# Nanobody replacements against a malectin-like domain-containing protein

Target, a malectin-like domain-containing protein from Brassicaceae: MAVSPLIKFFCLINAKTAMIPTNASQTLNLDWILNNITAQSYIYMHFAEIQNLEANQIREFNITYNGGLLWYDFFRPSKLSTTIIYNPRAVSSPDGKFNFTFTVTGNSSLPPLINGLEIYSLGFFTA

Starting nanobody, numbered sequentially along the chain: DVQLVESGGGLVQPGGSLRLSCAASESIAGLNRVAWYRQGPGEQRELVAVITNDGTINYADSVKGRFTISRDNAKNMVYLLMSNLRPEDTAVYYCNRAAIGPWGQGTQVTVSS

Predicted complex (target, then binder):
Amino acid sequence: MAVSPLIKFFCLINAKTAMIPTNASQTLNLDWILNNITAQSYIYMHFAEIQNLEANQIREFNITYNGGLLWYDFFRPSKLSTTIIYNPRAVSSPDGKFNFTFTVTGNSSLPPLINGLEIYSLGFFTA
Amino acid sequence: DVQLVESGGGLVQPGGSLRLSCAASESIAGLNRVAWYRQGPGEQRELVAVITNDGTINYADSVKGRFTISRDNAKNMVYLLMSNLRPEDTAVYYCNRAAIGPWGQGTQVTVSS
Repeated sequence: MAVSPLIKFFCLINAKTAMIPTNASQTLNLDWILNNITAQSYIYMHFAEIQNLEANQIREFNITYNGGLLWYDFFRPSKLSTTIIYNPRAVSSPDGKFNFTFTVTGNSSLPPLINGLEIYSLGFFTA
Repeated sequence: DVQLVESGGGLVQPGGSLRLSCAASESIAGLNRVAWYRQGPGEQRELVAVITNDGTINYADSVKGRFTISRDNAKNMVYLLMSNLRPEDTAVYYCNRAAIGPWGQGTQVTVSS
């Protein structure tokens, strides 16, 4: 995925580990705000299973954003490789805020996770 | 960019059966999951059935016992066999690998006596 013009916002979370919920809840939240409320973004979310799952363990979750808009559902991270989930068309938010929620499905015995996040925002390029 | 194309819709009487097909432009063995959704007139799109790469299947409560999702990796096809169809199953049916889109044109199913 190419980003043009050249103004970008880059955020990388540690790929060896994962961000998981900080309490007993089965929900992970990620929030950020763009200063330019008209900016369109491409959001690349990186997922990999970080543990060997026992036969009775399933990690499966839905990803929603900004008041329940569906990003992906019934997602299971792979131990074998990193899966990248990204929007095929640029997205924007009326107030520049992005609120992503990761919520386990009824099949899941493990909390959600995310291993990396990259955010690319379109801007004006002047030479 | 994997293209998924829906087909197999049509007009059927209540109690009838229909098999929908979802043809992929690339191998489906590498897809995390494929799902069928439907959208009736004036309604929001709703999940109907999902099959993951490991073969796990989920159905919406409204279709359990009547619909069967399956896949054929050799043919790059995902199917939805719909049995005992009801008027409330009337909708445009879509198959998709990611809920964010993009969405295809779908295939119309009309259940009418």

All structures and outcomes here were computed, and no affinity was measured.

1. R33F+A99V. In the starting design, the first reference, binder R33 (CDR1) lay against target Y72 and held target D73 by a salt bridge and a backbone hydrogen bond. Binder A99 (CDR3) touched target L70. With both replacements installed, the nanobody was predicted to be an inferior binder. No reliable pose emerged; losing the charge opposite D73 was one plausible cause.

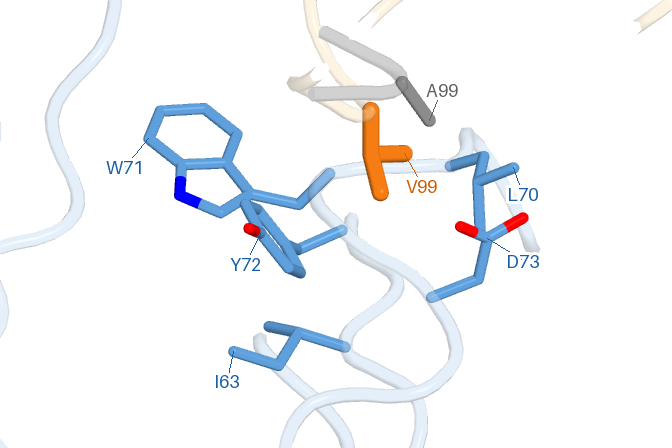
A99V on the reference pose near target L70, W71 and Y72, with the old side chain gray, the new orange and target residues blue. Here and below, any dashes link polar atoms that lie close in one sampled model; some don't hold up in repeat predictions, and the text doesn't count them.

2. R33P+A99I. These replaced the same binder residues, the partners of target D73 and L70. Predicted affinity fell, and the complex could not be modelled with confidence. Proline offers no charge and restricts the backbone, while isoleucine may have crowded a site suited to alanine.

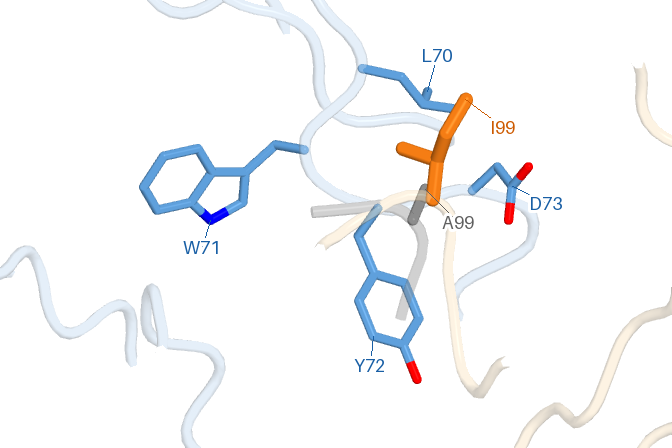
A99I on the reference pose near target L70, W71 and Y72.

3. D54I+A98I. Binder D54 (CDR2) formed a salt bridge with target R76, and binder A98 (CDR3) rested on target Y72. Computed affinity afterwards was reduced, with no dependable pose. Isoleucine cannot pair with arginine's charge, though added bulk at 98 could also have been responsible.

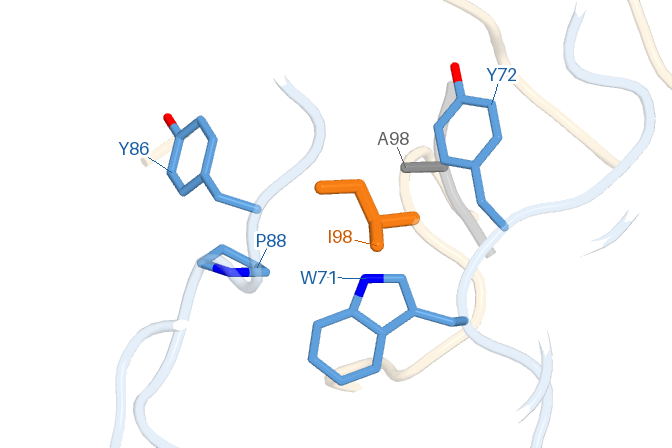
A98I near target W71, Y72 and P88.

4. R33Q+A98S. Both original residues contacted target Y72, and R33 also paired with target D73. The mutant showed diminished binding in the prediction, and its placement was uncertain. Glutamine can donate hydrogen bonds but is neutral, suggesting that polarity alone might not satisfy D73, although serine's effect was not separable.

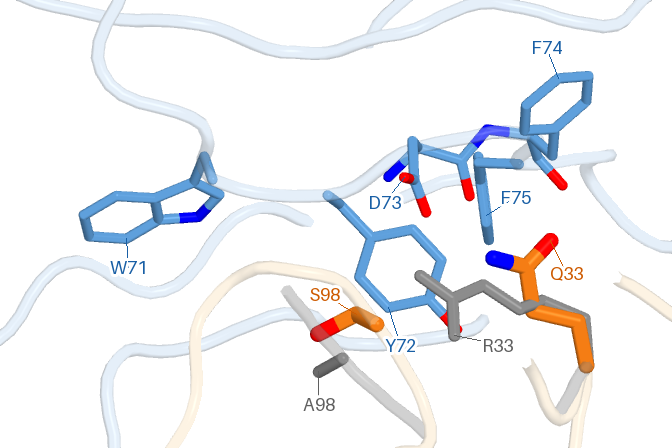
R33Q+A98S on the reference pose near target Y72, D73 and F74.

5. D54G+G101E. Binder D54 paired with target R76, while binder G101 (CDR3) only grazed target P88. The pair was likely detrimental to predicted binding and gave no trustworthy pose. Removing the acid at 54 or losing glycine's flexibility at 101 could have accounted for this.

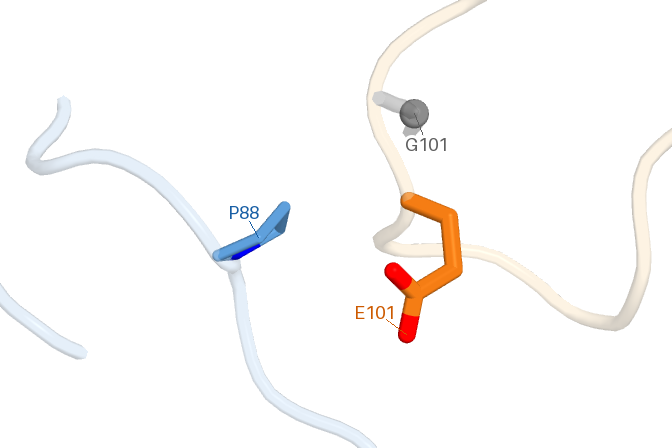
G101E on the reference pose beside target P88.

6. T52Q+P102D. Binder T52 (CDR2) scarcely reached target F74, and binder P102 (CDR3) sat against target P88. With these installed, the nanobody was predicted to be a superior binder and became the reference. Q52 hydrogen-bonded to target E60 and the F74 backbone, and lay against target R76. D102 formed a salt bridge with target R89. The longer amide and the new acid apparently reached unused polar partners, and either or both could have supplied the gain.

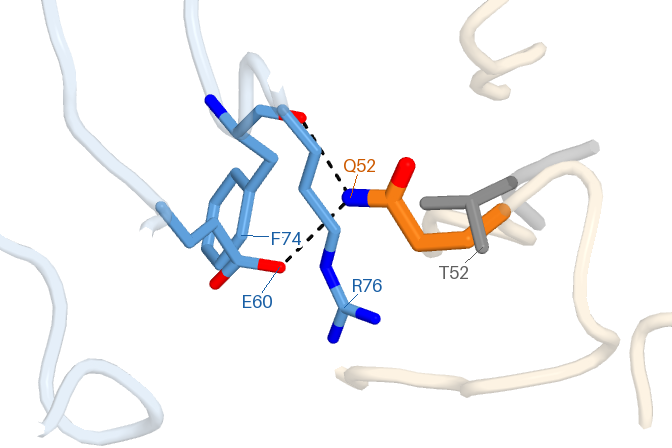
T52Q among target E60, F74 and R76.

7. R33K+D54E. Binder R33 and D54 formed the salt bridges to target D73 and R76, respectively. Modelled affinity rose, and both replacements entered the reference. K33 kept all of arginine's interactions with target Y72 and D73, and E54 still paired with R76. Retaining the charges probably made the exchange tolerable, but the unchanged contacts did not explain the improvement.

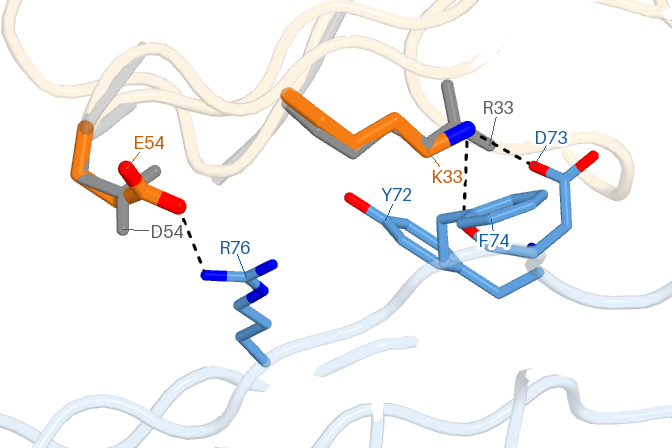
R33K+D54E with target Y72, D73 and R76.

8. R97G+I100F. In CDR3, binder R97 made a backbone hydrogen bond to target Y72. Binder I100 bonded backbone to backbone with target W71 and packed against W71 and N87. Predicted affinity was sharply reduced, and no credible pose was found. Glycine can still form backbone bonds, so a loosened loop or the bulky ring at 100 seemed likelier causes.

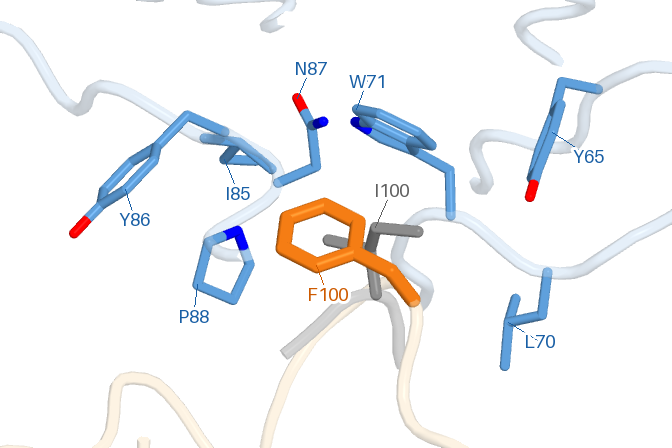
I100F near target Y65, W71 and N87.

9. N32F+Q52V. Binder N32 (CDR1) lay on target F75 and hydrogen-bonded to the target R76 backbone; binder Q52 bonded to target E60 and F74. The mutant's computed binding was greatly diminished, with no settled pose. Neither new side chain can form hydrogen bonds, which may have cost both polar anchors.

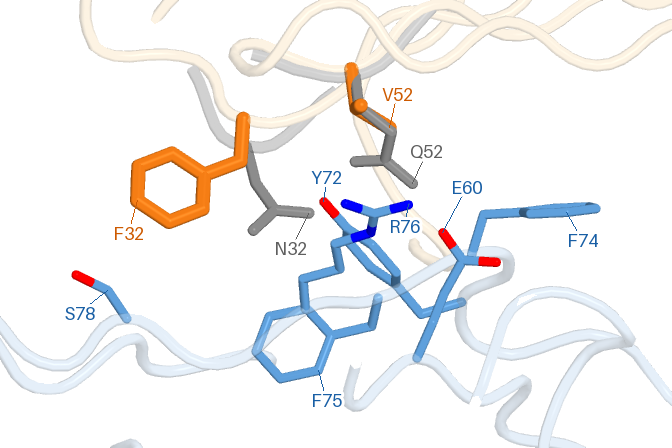
N32F+Q52V on the reference pose near target E60, F75 and R76.

10. N32Y+G101D. Binder N32 held target F75 and R76, whereas G101 brushed target P88. Relative to the reference, the pair was predicted to be strongly detrimental, and the pose was unresolved. Tyrosine's hydroxyl lies much farther out than asparagine's amide and perhaps could not substitute for it; the acid at 101 may also have contributed.

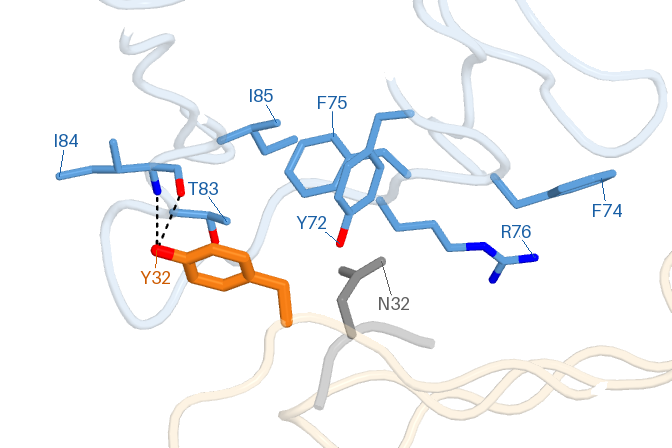
N32Y near target Y72, F75 and R76.

11. N32Q+I100F. Binder N32 contacted target F75 and R76, and I100 contacted target W71 and N87. With both installed, the nanobody was expected to be a far inferior binder. Q32 lost its former partners and only skimmed target Y72. F100 kept isoleucine's interactions and added target Y86 and P88. Even a slightly longer amide seemed to misfit at 32, and the ring's broader contact was no guarantee of a better fit.

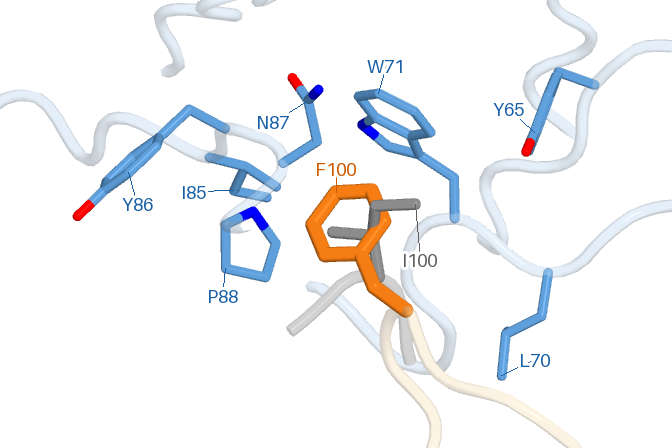
I100F near target W71, Y86, N87 and P88.

12. A99V+I100M. Binder A99 touched target L70 and, like I100, shared a backbone hydrogen bond with target W71 in this reference. Predicted affinity fell, and the pose shifted. V99 took over the W71 and N87 packing, also reaching target Y86 and P88, while M100 moved to target P88, R89 and V91. Binder D1 gained a salt bridge to R89 and binder N32 met target Y72, but binder V50 and N58 left target F74. CDR3 appeared to have slipped by one residue, at the expense of CDR2's packing.

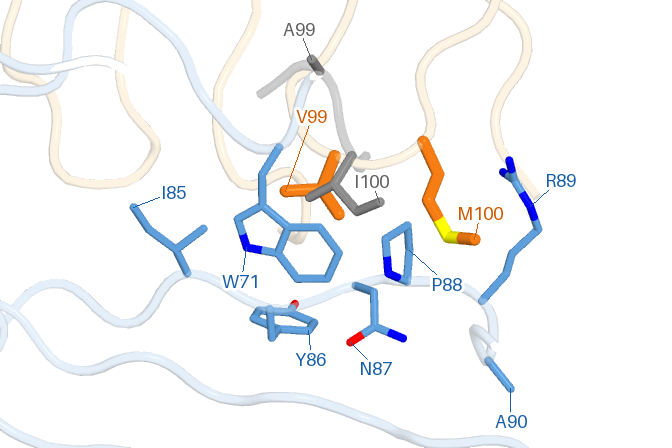
A99V+I100M near target W71, N87, P88 and R89.

13. R97G+D102G. Binder R97 bonded through the backbone to target Y72, and D102 paired with target R89. Modelled affinity was much reduced, and no convincing pose remained. The salt bridge was no longer possible, and two extra glycines may have left CDR3 too flexible.

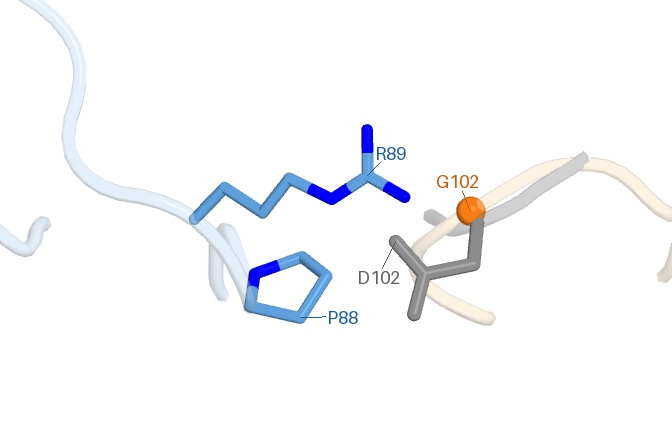
D102G on the reference pose near target P88 and R89.

14. I100V+G101S. Binder I100 lay against target W71 and N87, with G101 at the fringe of target P88. The mutant's predicted binding was diminished. V100 and S101 kept the same partners, including the W71 backbone bond, so the contacts gave no explanation. Valine's smaller surface or serine's more restricted backbone may have mattered.

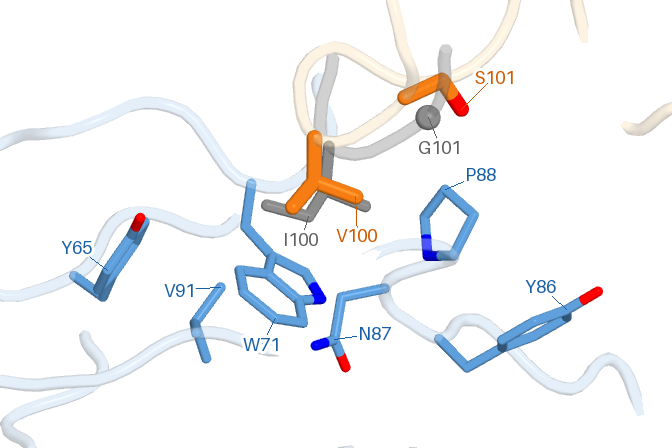
I100V+G101S near target W71, N87 and P88.

15. E54Y+A98P. Binder E54 paired with target R76, and A98 rested on target Y72. These replacements were computed to be highly detrimental to binding and left the pose in doubt. Tyrosine removed the negative charge, and proline may have distorted the stretch of CDR3 that bonded to the target's strand.

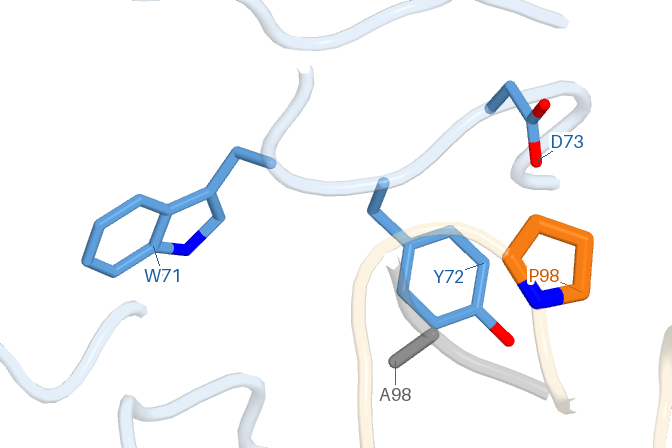
A98P on the reference pose near target W71, Y72 and D73.

16. T56S+N58T. In CDR2, binder T56 by now made only marginal contact with target R76 and N107. Binder N58 packed against target F74 and hydrogen-bonded to N107. With both installed, the nanobody was predicted to be a superior binder and became the reference. S56 just reached R76, and T58 kept both of asparagine's interactions. Threonine's methyl and hydroxyl plausibly suited an aromatic and a polar neighbor, though no new contact accounted for the gain.

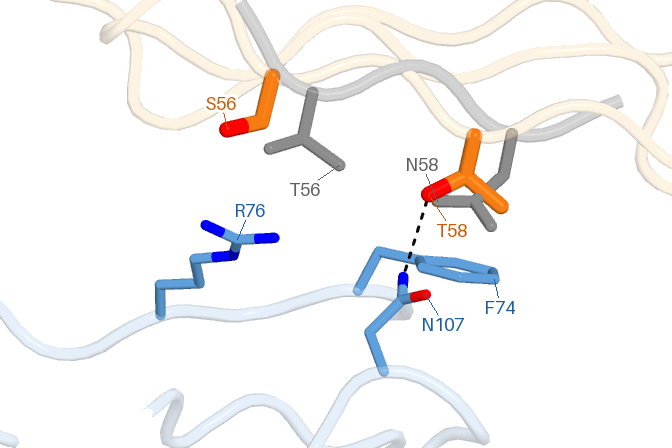
T56S+N58T near target F74, R76 and N107.

The best design carried R33K+T52Q+D54E+T56S+N58T+P102D. It was predicted to bind far better than the start, with moderate confidence in its interface.

Final sequence: DVQLVESGGGLVQPGGSLRLSCAASESIAGLNKVAWYRQGPGEQRELVAVIQNEGSITYADSVKGRFTISRDNAKNMVYLLMSNLRPEDTAVYYCNRAAIGDWGQGTQVTVSS

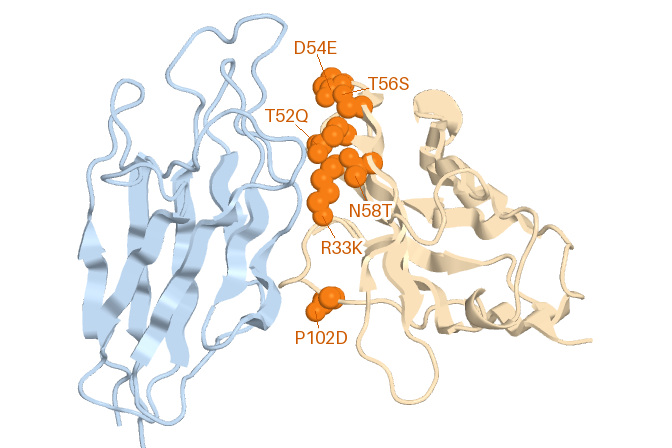
The final complex, with the target pale blue, the binder pale orange and side chains differing from the start as orange spheres.

The predictions favored complementary charges: lysine at binder 33 for target D73, glutamate at 54 for target R76, and aspartate at 102 for target R89. They also favored polar side chains of suitable reach, with asparagine at binder 32 for the R76 backbone, glutamine at 52 for target E60, and threonine at 58 for target N107. Binder Y37 hydrogen-bonded to D73, while binder L47, V50 and T58 covered target F74. Along target L70, W71 and Y72, the preferred CDR3 kept R97, small alanines at 98 and 99, isoleucine at 100 and glycine at 101.

The predictions argued against removing the charges at binder 33 or 54, enlarging 32, 98 or 99, and replacing R97, I100 or G101. Because every trial changed two residues, these preferences remain inferences from pairs.